The target is the phage head-tail joining protein from Rhodobacterales.

Target sequence: MRIAARDRKIILLQAVTEENEAGEVIPASWEIYARPWAAYQPVSDGERLRAAAVEQKADARFQVLWMPRLAAVNGAFRLRFDGGDWRITGVKEIGFREGLEITAWRLGKGAS

Starting minibinder sequence: PSDEEILRAFLRANNRHMPDSLIRRYVAVARELGIDIVLAAEAAARFYLESDEEVDRNLAMVLEEQRRRQ

Structure prediction before any mutation:
């Protein structure tokens, strides 16, 4: 929990869906859900390789203090950080309501 | 200690800097809405706030959470 200071700004986004005239539920936009302070921890090269071996992606972990609003965050949310969009692959509670650890990968990583 | 002093103590303990104008708005709006200053100060230290709109949105969230606890 105290490996890095929570001094980075992240934006957590929740999808807003709408029903069109045909009755279909479609994504309309992404709304800011929360703007917590976070500790940013890039994953090591070894960890990235191990994740890739099981067809998972992980570029970084983000650690935030636990709050009731943040407990609802899951893989359907998006994360914006450091000028990029990130997909969330997991959210893990740290301790008993002490913190949350968000594992994510950056969209567009690997493009050259 | 005053509500403003409580907020500043939480910000300082978490190494957060907030402009004085936002601090004053935060305290004033929290008081107007009847929000417990300790709950409000915790949220101010855990979420970053850079505008009046963000202050107002944050306090609306805290008010909702306070009502759930009652």
């Amino acid at each position: 929990m105290r490996i890095a200071a929570r001094d980075r700004k992240i934006i957590l986004l929740q999808a807003v869906t709408e029903e069109n005239e045909a009755g279909e539920v479609i994504p309309a936009s992404w709304e800011i859900y929360a703007r917590p302070w976070a500790a940013y921890q890039p994953v090591s090269d070894g960890e990235r390789l191990r994740a890739a071996a099981v067809e998972q992606k992980a570029d970084a972990r983000f650690q935030v203090l636990w709050m009731p609003r943040l407990a609802a965050v899951n893989g359907a949310f998006r994360l914006r950080f450091d000028g990029g969009d990130w997909r969330i692959t997991g959210v893990k509670e740290i301790g008993f309501r002490e913190g949350l650890e968000i594992t994510a990968w950056r969209l567009g990583k690997g493009a050259s | 200690p005053s509500d403003e002093e409580i907020l500043r103590a939480f910000l300082r303990a978490n190494n957060r800097h907030m402009p004085d104008s936002l601090i004053r708005r935060y305290v004033a709006v929290a008081r107007e809405l009847g929000i417990d200053i300790v709950l409000a100060a915790e949220a101010a230290a855990r979420f970053y706030l850079e505008s009046d709109e963000e202050v107002d949105r944050n306090l609306a969230m805290v008010l909702e959470e306070q009502r759930r606890r009652q």

Nothing here was measured experimentally; all structures and effects on binding are computed predictions.

## Trial 1: M61S

Binder Met61, in helix 4, rests against target Arg69. With M61S, the design is predicted to bind much more tightly and becomes the parent. Ser61 hydrogen-bonds to the Arg69 backbone, and binder Phe47 gains a backbone hydrogen bond to target Trp37. The small polar side chain probably lets the helix settle against this target loop.

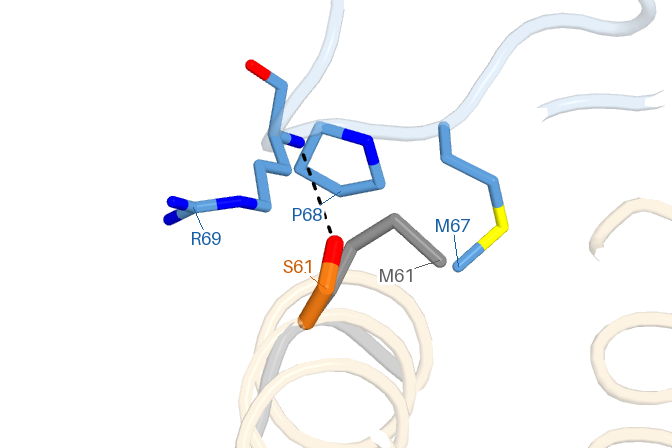
M61S near target Met67, Pro68 and Arg69, with the old binder overlaid on the new pose (old side chain gray, new orange, target residues blue). Throughout, dashed lines are the polar contacts of just the one model drawn; the text counts only contacts that most of the models share.

## Trial 2: Y48I

Binder loop residue Tyr48 contacts target Lys9, Ile10, Arg35, Pro36 and Trp37, hydrogen-bonding to the backbones of Ile10 and Arg35. Y48I is predicted to bind far more weakly and is discarded. No reliable pose emerges, possibly because the short, branched isoleucine side chain cannot donate a hydrogen bond to Ile10.

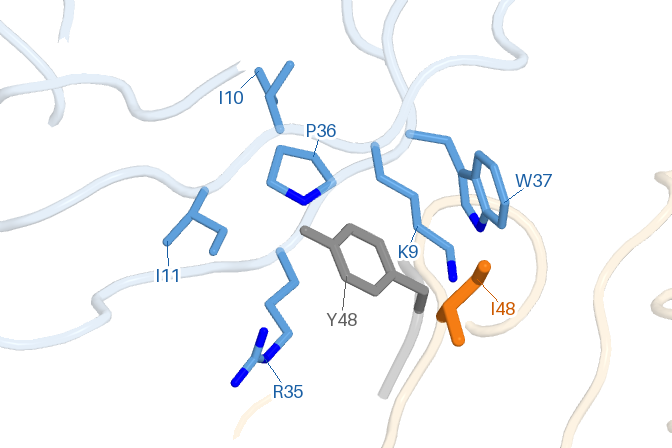
Y48I overlaid on the parent's pose, near target Lys9, Ile10, Arg35 and Trp37.

## Trial 3: A43Y and R57Q

Binder Ala43, in helix 3, touches target Met67, while binder Arg57, in helix 4, lies against the similarly charged target Arg69. The double mutant is predicted to bind more tightly, and both mutations are carried forward. Tyr43 and Gln57 keep the same partners. More bulk against Met67 or less repulsion from Arg69 could account for the gain.

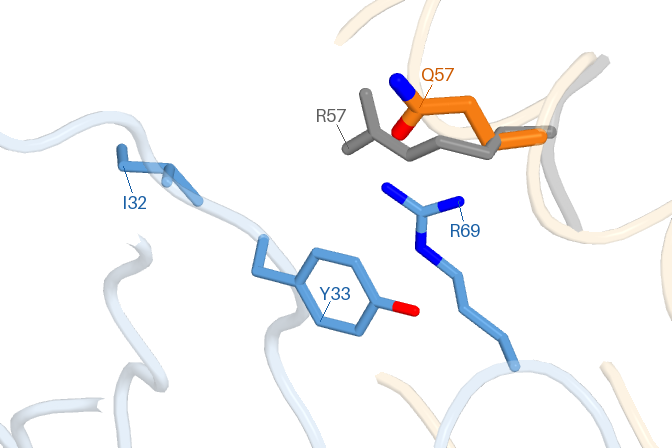
R57Q beside target Ile32, Tyr33 and Arg69.

## Trial 4: A45V, S61F and R68V

In the parent, Ala45 grazes target Trp37, Ser61 contacts target Met67 and the Arg69 backbone, and Arg68 lies against target Arg97. Predicted binding is much weaker after these mutations, so the parent stays. Val45 remains peripheral, Val68 has no stable partner, and Phe61 touches Arg69 without a hydrogen bond. Binder Gln57 and Glu64 also lose contacts, suggesting that bulk at position 61 displaces helix 4, although that mutation is not isolated.

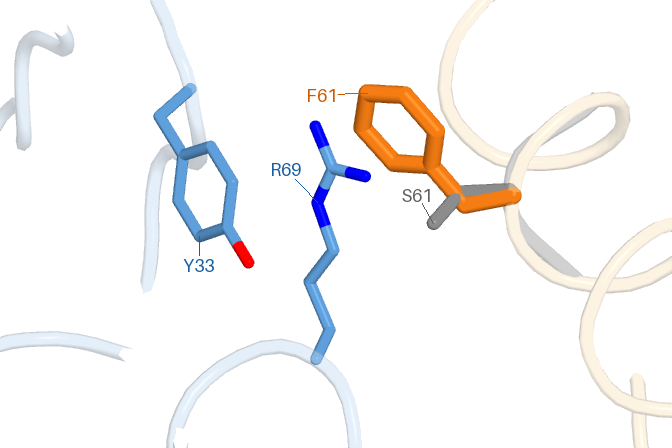
S61F near target Tyr33 and Arg69, with the old binder overlaid on the new pose.

## Trial 5: Y43F, Y48F and E54Q

These mutations remove the hydroxyls of binder Tyr43, which touches target Met67, and binder Tyr48, which bonds to the target Ile10 backbone. They also neutralize binder Glu54, a helix 4 salt-bridge partner of target Arg35. The variant is predicted to bind far more weakly and is dropped. It cannot be placed reliably, so loss of the Ile10 bond and the salt bridge is only a plausible explanation.

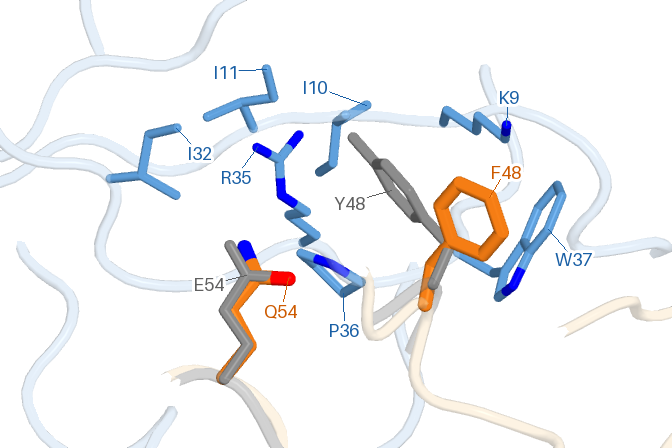
Y48F and E54Q overlaid on the parent's pose, near target Ile10, Ile32, Arg35 and Trp37.

## Trial 6: Y43F, F47V and Q57R

The parent's Tyr43 touches target Met67, and its Gln57 touches target Arg69. Its loop residue Phe47 covers target Ala34, Arg35, Pro36, Met67 and Leu70. Tighter binding is predicted for the triple mutant, which becomes the parent.

Phe43 contacts target Trp66, Met67 and Pro68, while Val47 gives up Ala34 and Leu70. Arg57 forms a salt bridge with target Glu31, though it again sits near Arg69. The added contacts may outweigh the losses, which include binder Ser61's hydrogen bond, but no single mutation can be credited.

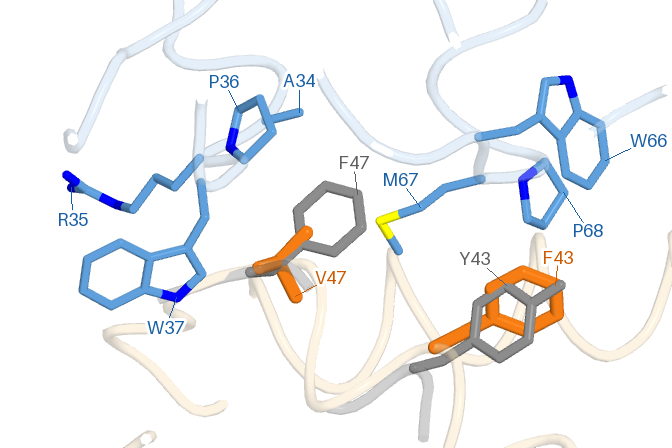
F47V and Y43F among target Pro36, Trp37, Trp66, Met67 and Pro68.

## Trial 7: E42K, R46A and V47F

In binder helix 3, Glu42 has no stable partner, whereas Arg46 touches target Leu65 and Met67 and bonds to the backbones of target Trp37 and Trp66. Binder Val47 lies against target Arg35, Pro36 and Met67. This combination is predicted to bind more tightly and is carried forward.

Lys42 and binder Phe43 now touch Leu65, and Phe47 regains target Leu70. Ala46 keeps the Leu65 contact and the Trp37 backbone pairing, which needs no long side chain. Better coverage of the two target leucines may explain the joint gain.

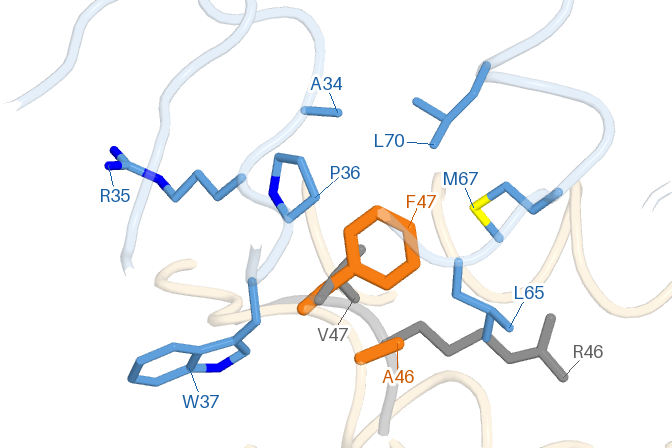
V47F and R46A beside target Trp37, Leu65, Met67 and Leu70.

## Trial 8: A46L, F47P and E50W

Binder Ala46 and Phe47 both hydrogen-bond through their backbones to target Trp37, and binder loop residue Glu50 forms a salt bridge with target Arg35. Replacing all three greatly weakens predicted binding, and the parent is retained. The modelled pose is unreliable. Proline lacks the amide hydrogen needed to donate a backbone bond, and tryptophan cannot form the salt bridge, so either could contribute.

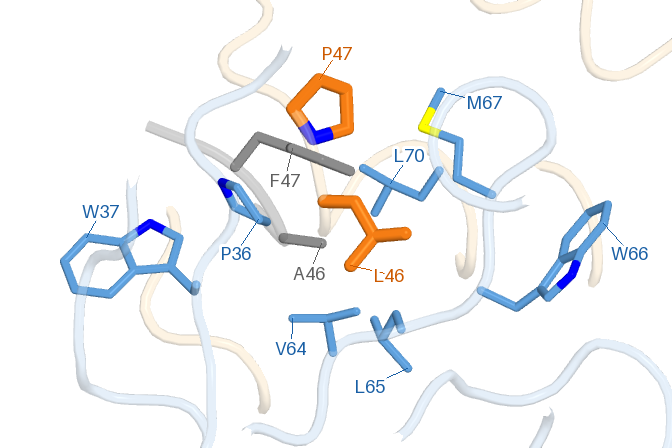
F47P and A46L near target Pro36, Trp37, Leu65 and Met67.

## Trial 9: A46F, Y48W and R68W

On the binder, Ala46 touches target Leu65, Tyr48 sits between target Ile10 and Trp37, and Arg68 meets target Arg97. The variant is predicted to bind about as tightly as the parent, which is kept.

Phe46 adds contact with target Arg6, and Trp68 with target Phe96. Trp48 keeps the Ile10 hydrogen bond and adds others to the target Arg35 and Pro36 backbones, so its ring NH may substitute for the tyrosine hydroxyl. The contacts do not explain why the additions bring no net gain.

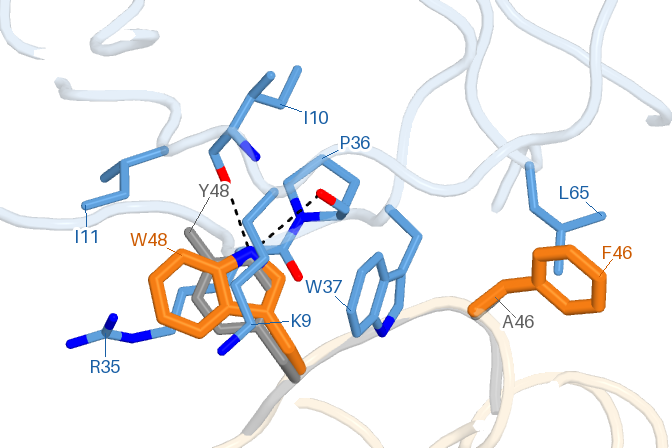
Y48W and A46F beside target Ile10, Arg35, Trp37 and Leu65.

## Trial 10: E54L

Binder Glu54 forms a salt bridge with target Arg35. With leucine in its place, the design is predicted to bind more weakly and is set aside. Leu54 still touches Arg35, but binder Glu50 loses its packing against that residue. Nonpolar contact appears to be an inadequate substitute for charge pairing here.

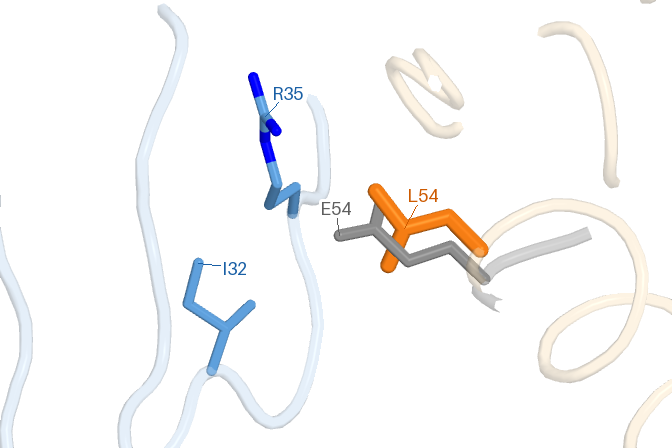
E54L next to target Ile32 and Arg35.

## Trial 11: R16V, A46I and S61V

Binder loop residue Arg16 lies against target Trp37 and hydrogen-bonds to the target Arg6 backbone. Binder Ala46 and Ser61 bond to the backbones of target Trp37 and Arg69, respectively. Much weaker binding is predicted, leaving the parent in place. No dependable pose is obtained. Valine can reproduce neither the Arg16 nor the Ser61 side-chain hydrogen bond, which may matter, though branching at position 46 could also interfere.

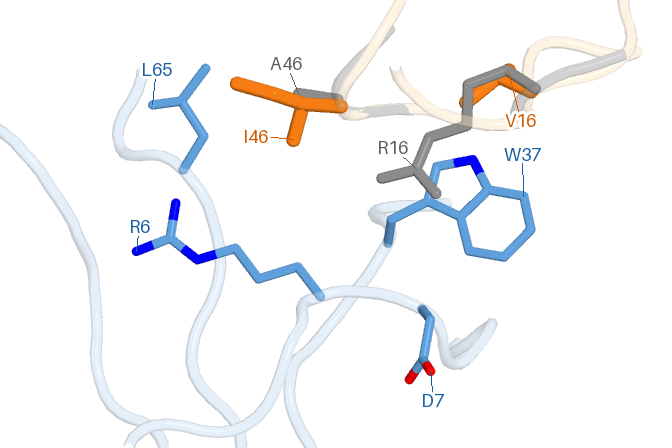
A46I and R16V overlaid on the parent's pose, near target Arg6, Asp7, Trp37 and Leu65.

## Trial 12: Y48Q

This mutation removes the ring of binder Tyr48, which contacts target Lys9, Ile10 and Arg35 through Trp37. Predicted binding is essentially unchanged, and the parent keeps tyrosine. Gln48 packs less extensively but hydrogen-bonds to the backbones of target Ile10, Arg35 and Pro36. Set beside the isoleucine and tryptophan variants, this suggests that donating a hydrogen bond matters more here than aromaticity.

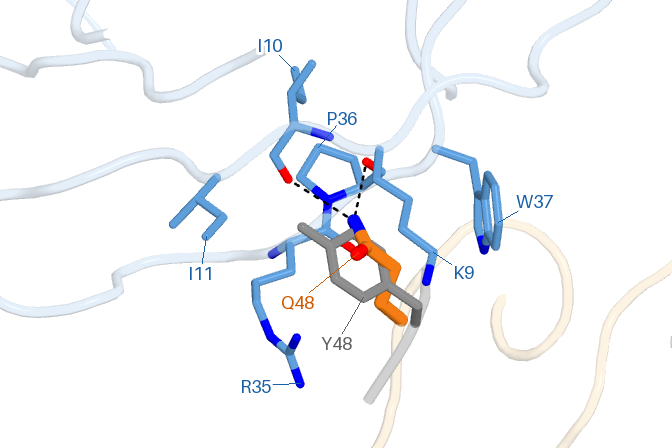
Y48Q among target Lys9, Ile10, Arg35, Pro36 and Trp37.

## Trial 13: A46F, E50D and S61V

In the parent, Ala46 touches target Leu65, Glu50 pairs with target Arg35, and Ser61 contacts target Met67 and the Arg69 backbone. The mutant is predicted to bind much more weakly and is not kept.

Phe46 preserves the backbone pairing with target Trp37, and Asp50 forms salt bridges with target Lys9 and Arg35. Val61 touches Arg69 but loses the hydrogen bond and the Met67 contact. Since A46F appears tolerated in trial 9, S61V is the likeliest cause, although E50D cannot be excluded.

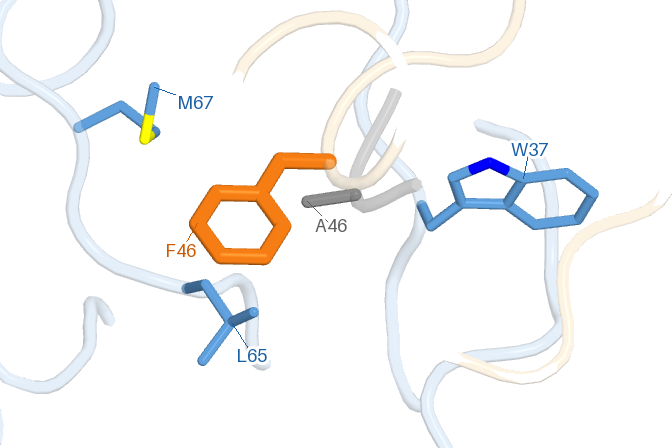
A46F beside target Trp37, Leu65 and Met67.

## Trial 14: R16L and Y48F

The side chains of binder Arg16 and Tyr48 hydrogen-bond to the backbones of target Arg6 and Ile10, respectively, and both touch target Trp37. Together, the mutations sharply weaken predicted binding, so neither is adopted. The variant has no trustworthy pose. Both replacements lack a side-chain hydrogen-bond donor, a likely liability, but their effects cannot be separated.

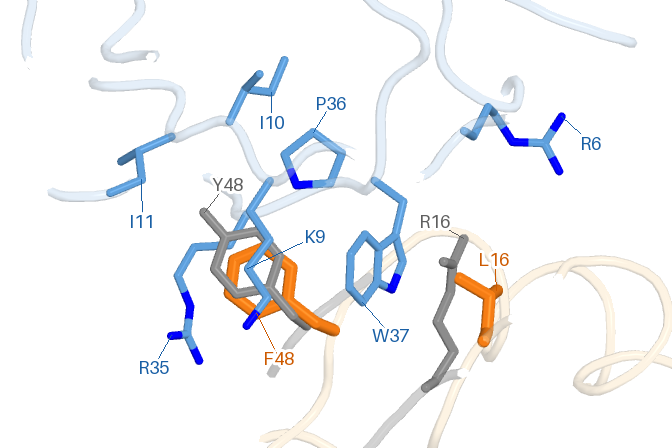
Y48F and R16L overlaid on the parent's pose, near target Arg6, Ile10 and Trp37.

## Trial 15: A45R and Y48D

Binder Ala45 only brushes target Trp37, while binder Tyr48 spans the target strands carrying Ile10 and Trp37. This pair is predicted to bind far more weakly, and the parent stands. Arg45 brings positive charge near target Arg6. Asp48 gains a salt bridge with target Lys9 but loses the Ile10 hydrogen bond and much of the packing. Repulsion, the missing donor or both may be responsible.

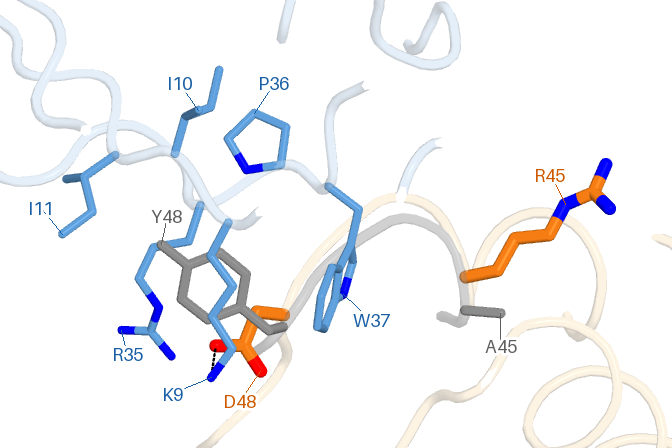
Y48D and A45R near target Lys9, Ile10, Arg35 and Trp37.

## Trial 16: R16I and R57Q

Binder Arg16 contacts target Trp37 and the Arg6 backbone, and binder Arg57 rests against target Arg69. The prediction is for much weaker binding, and the variant is discarded.

Ile16 keeps only the Trp37 contact, and Gln57 has no stable partner. The pose shifts, and binder Ser61 loses its hydrogen bond. Because R57Q is part of a favorable pair in trial 3, loss of the Arg6 bond is the more likely cause, though the parents differ.

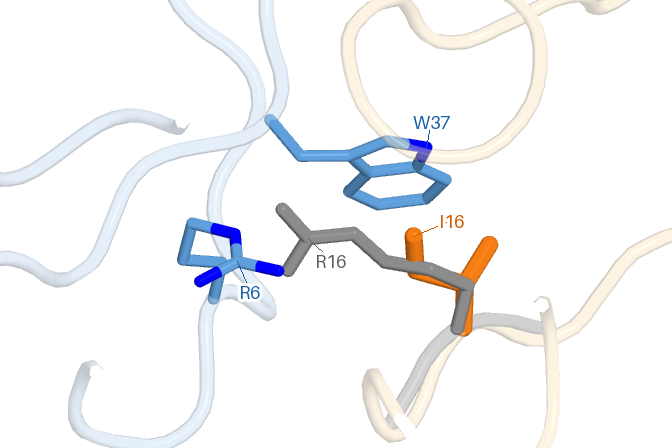
R16I near target Arg6 and Trp37, with the old binder overlaid on the new pose.

## Final design

The best design is the variant from trial 7. It differs from the start by E42K, A43F, R46A and M61S and is predicted to bind much more tightly.

Final sequence: PSDEEILRAFLRANNRHMPDSLIRRYVAVARELGIDIVLAAKFAAAFYLESDEEVDRNLASVLEEQRRRQ

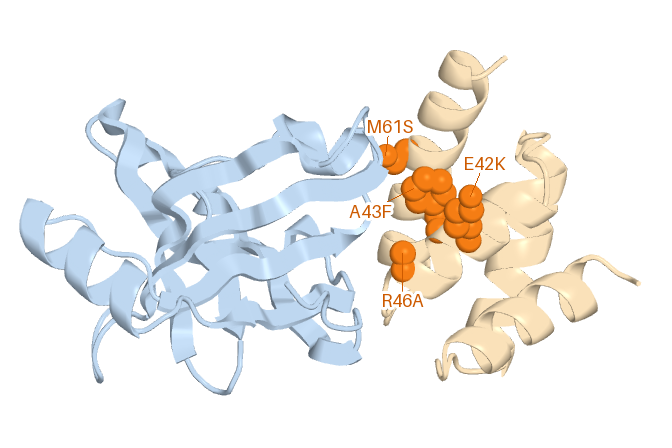
The final complex, with the target pale blue, the binder pale orange and side chains that differ from the start as orange spheres.

## What the predictions favor

The predictions favor a binder that hydrogen-bonds to the target's backbone. The main chain of binder residues 46 to 48 pairs with target Arg35 and Trp37, supported by side chains that can donate hydrogen bonds. Binder position 48 accepts tyrosine, glutamine or apparently tryptophan, each reaching target Ile10. Position 61 favors a small serine beside target Arg69, the only single mutation to give a predicted gain. Position 16 appears to need arginine's reach to target Arg6, although it is varied only in combinations.

Around these bonds, the favored design places its Phe43 and Phe47 on the hydrophobic patch formed by target Leu65, Met67 and Leu70, and its Glu50 and Glu54 beside target Arg35. Alanine suffices at binder position 46.

The clearest binder mutations to avoid are Y48I and E54L. Evidence from combinations also argues against phenylalanine or aspartate at 48, nonpolar residues at 16 or 61, and proline at 47. Extra aromatic contacts do not necessarily tighten predicted binding.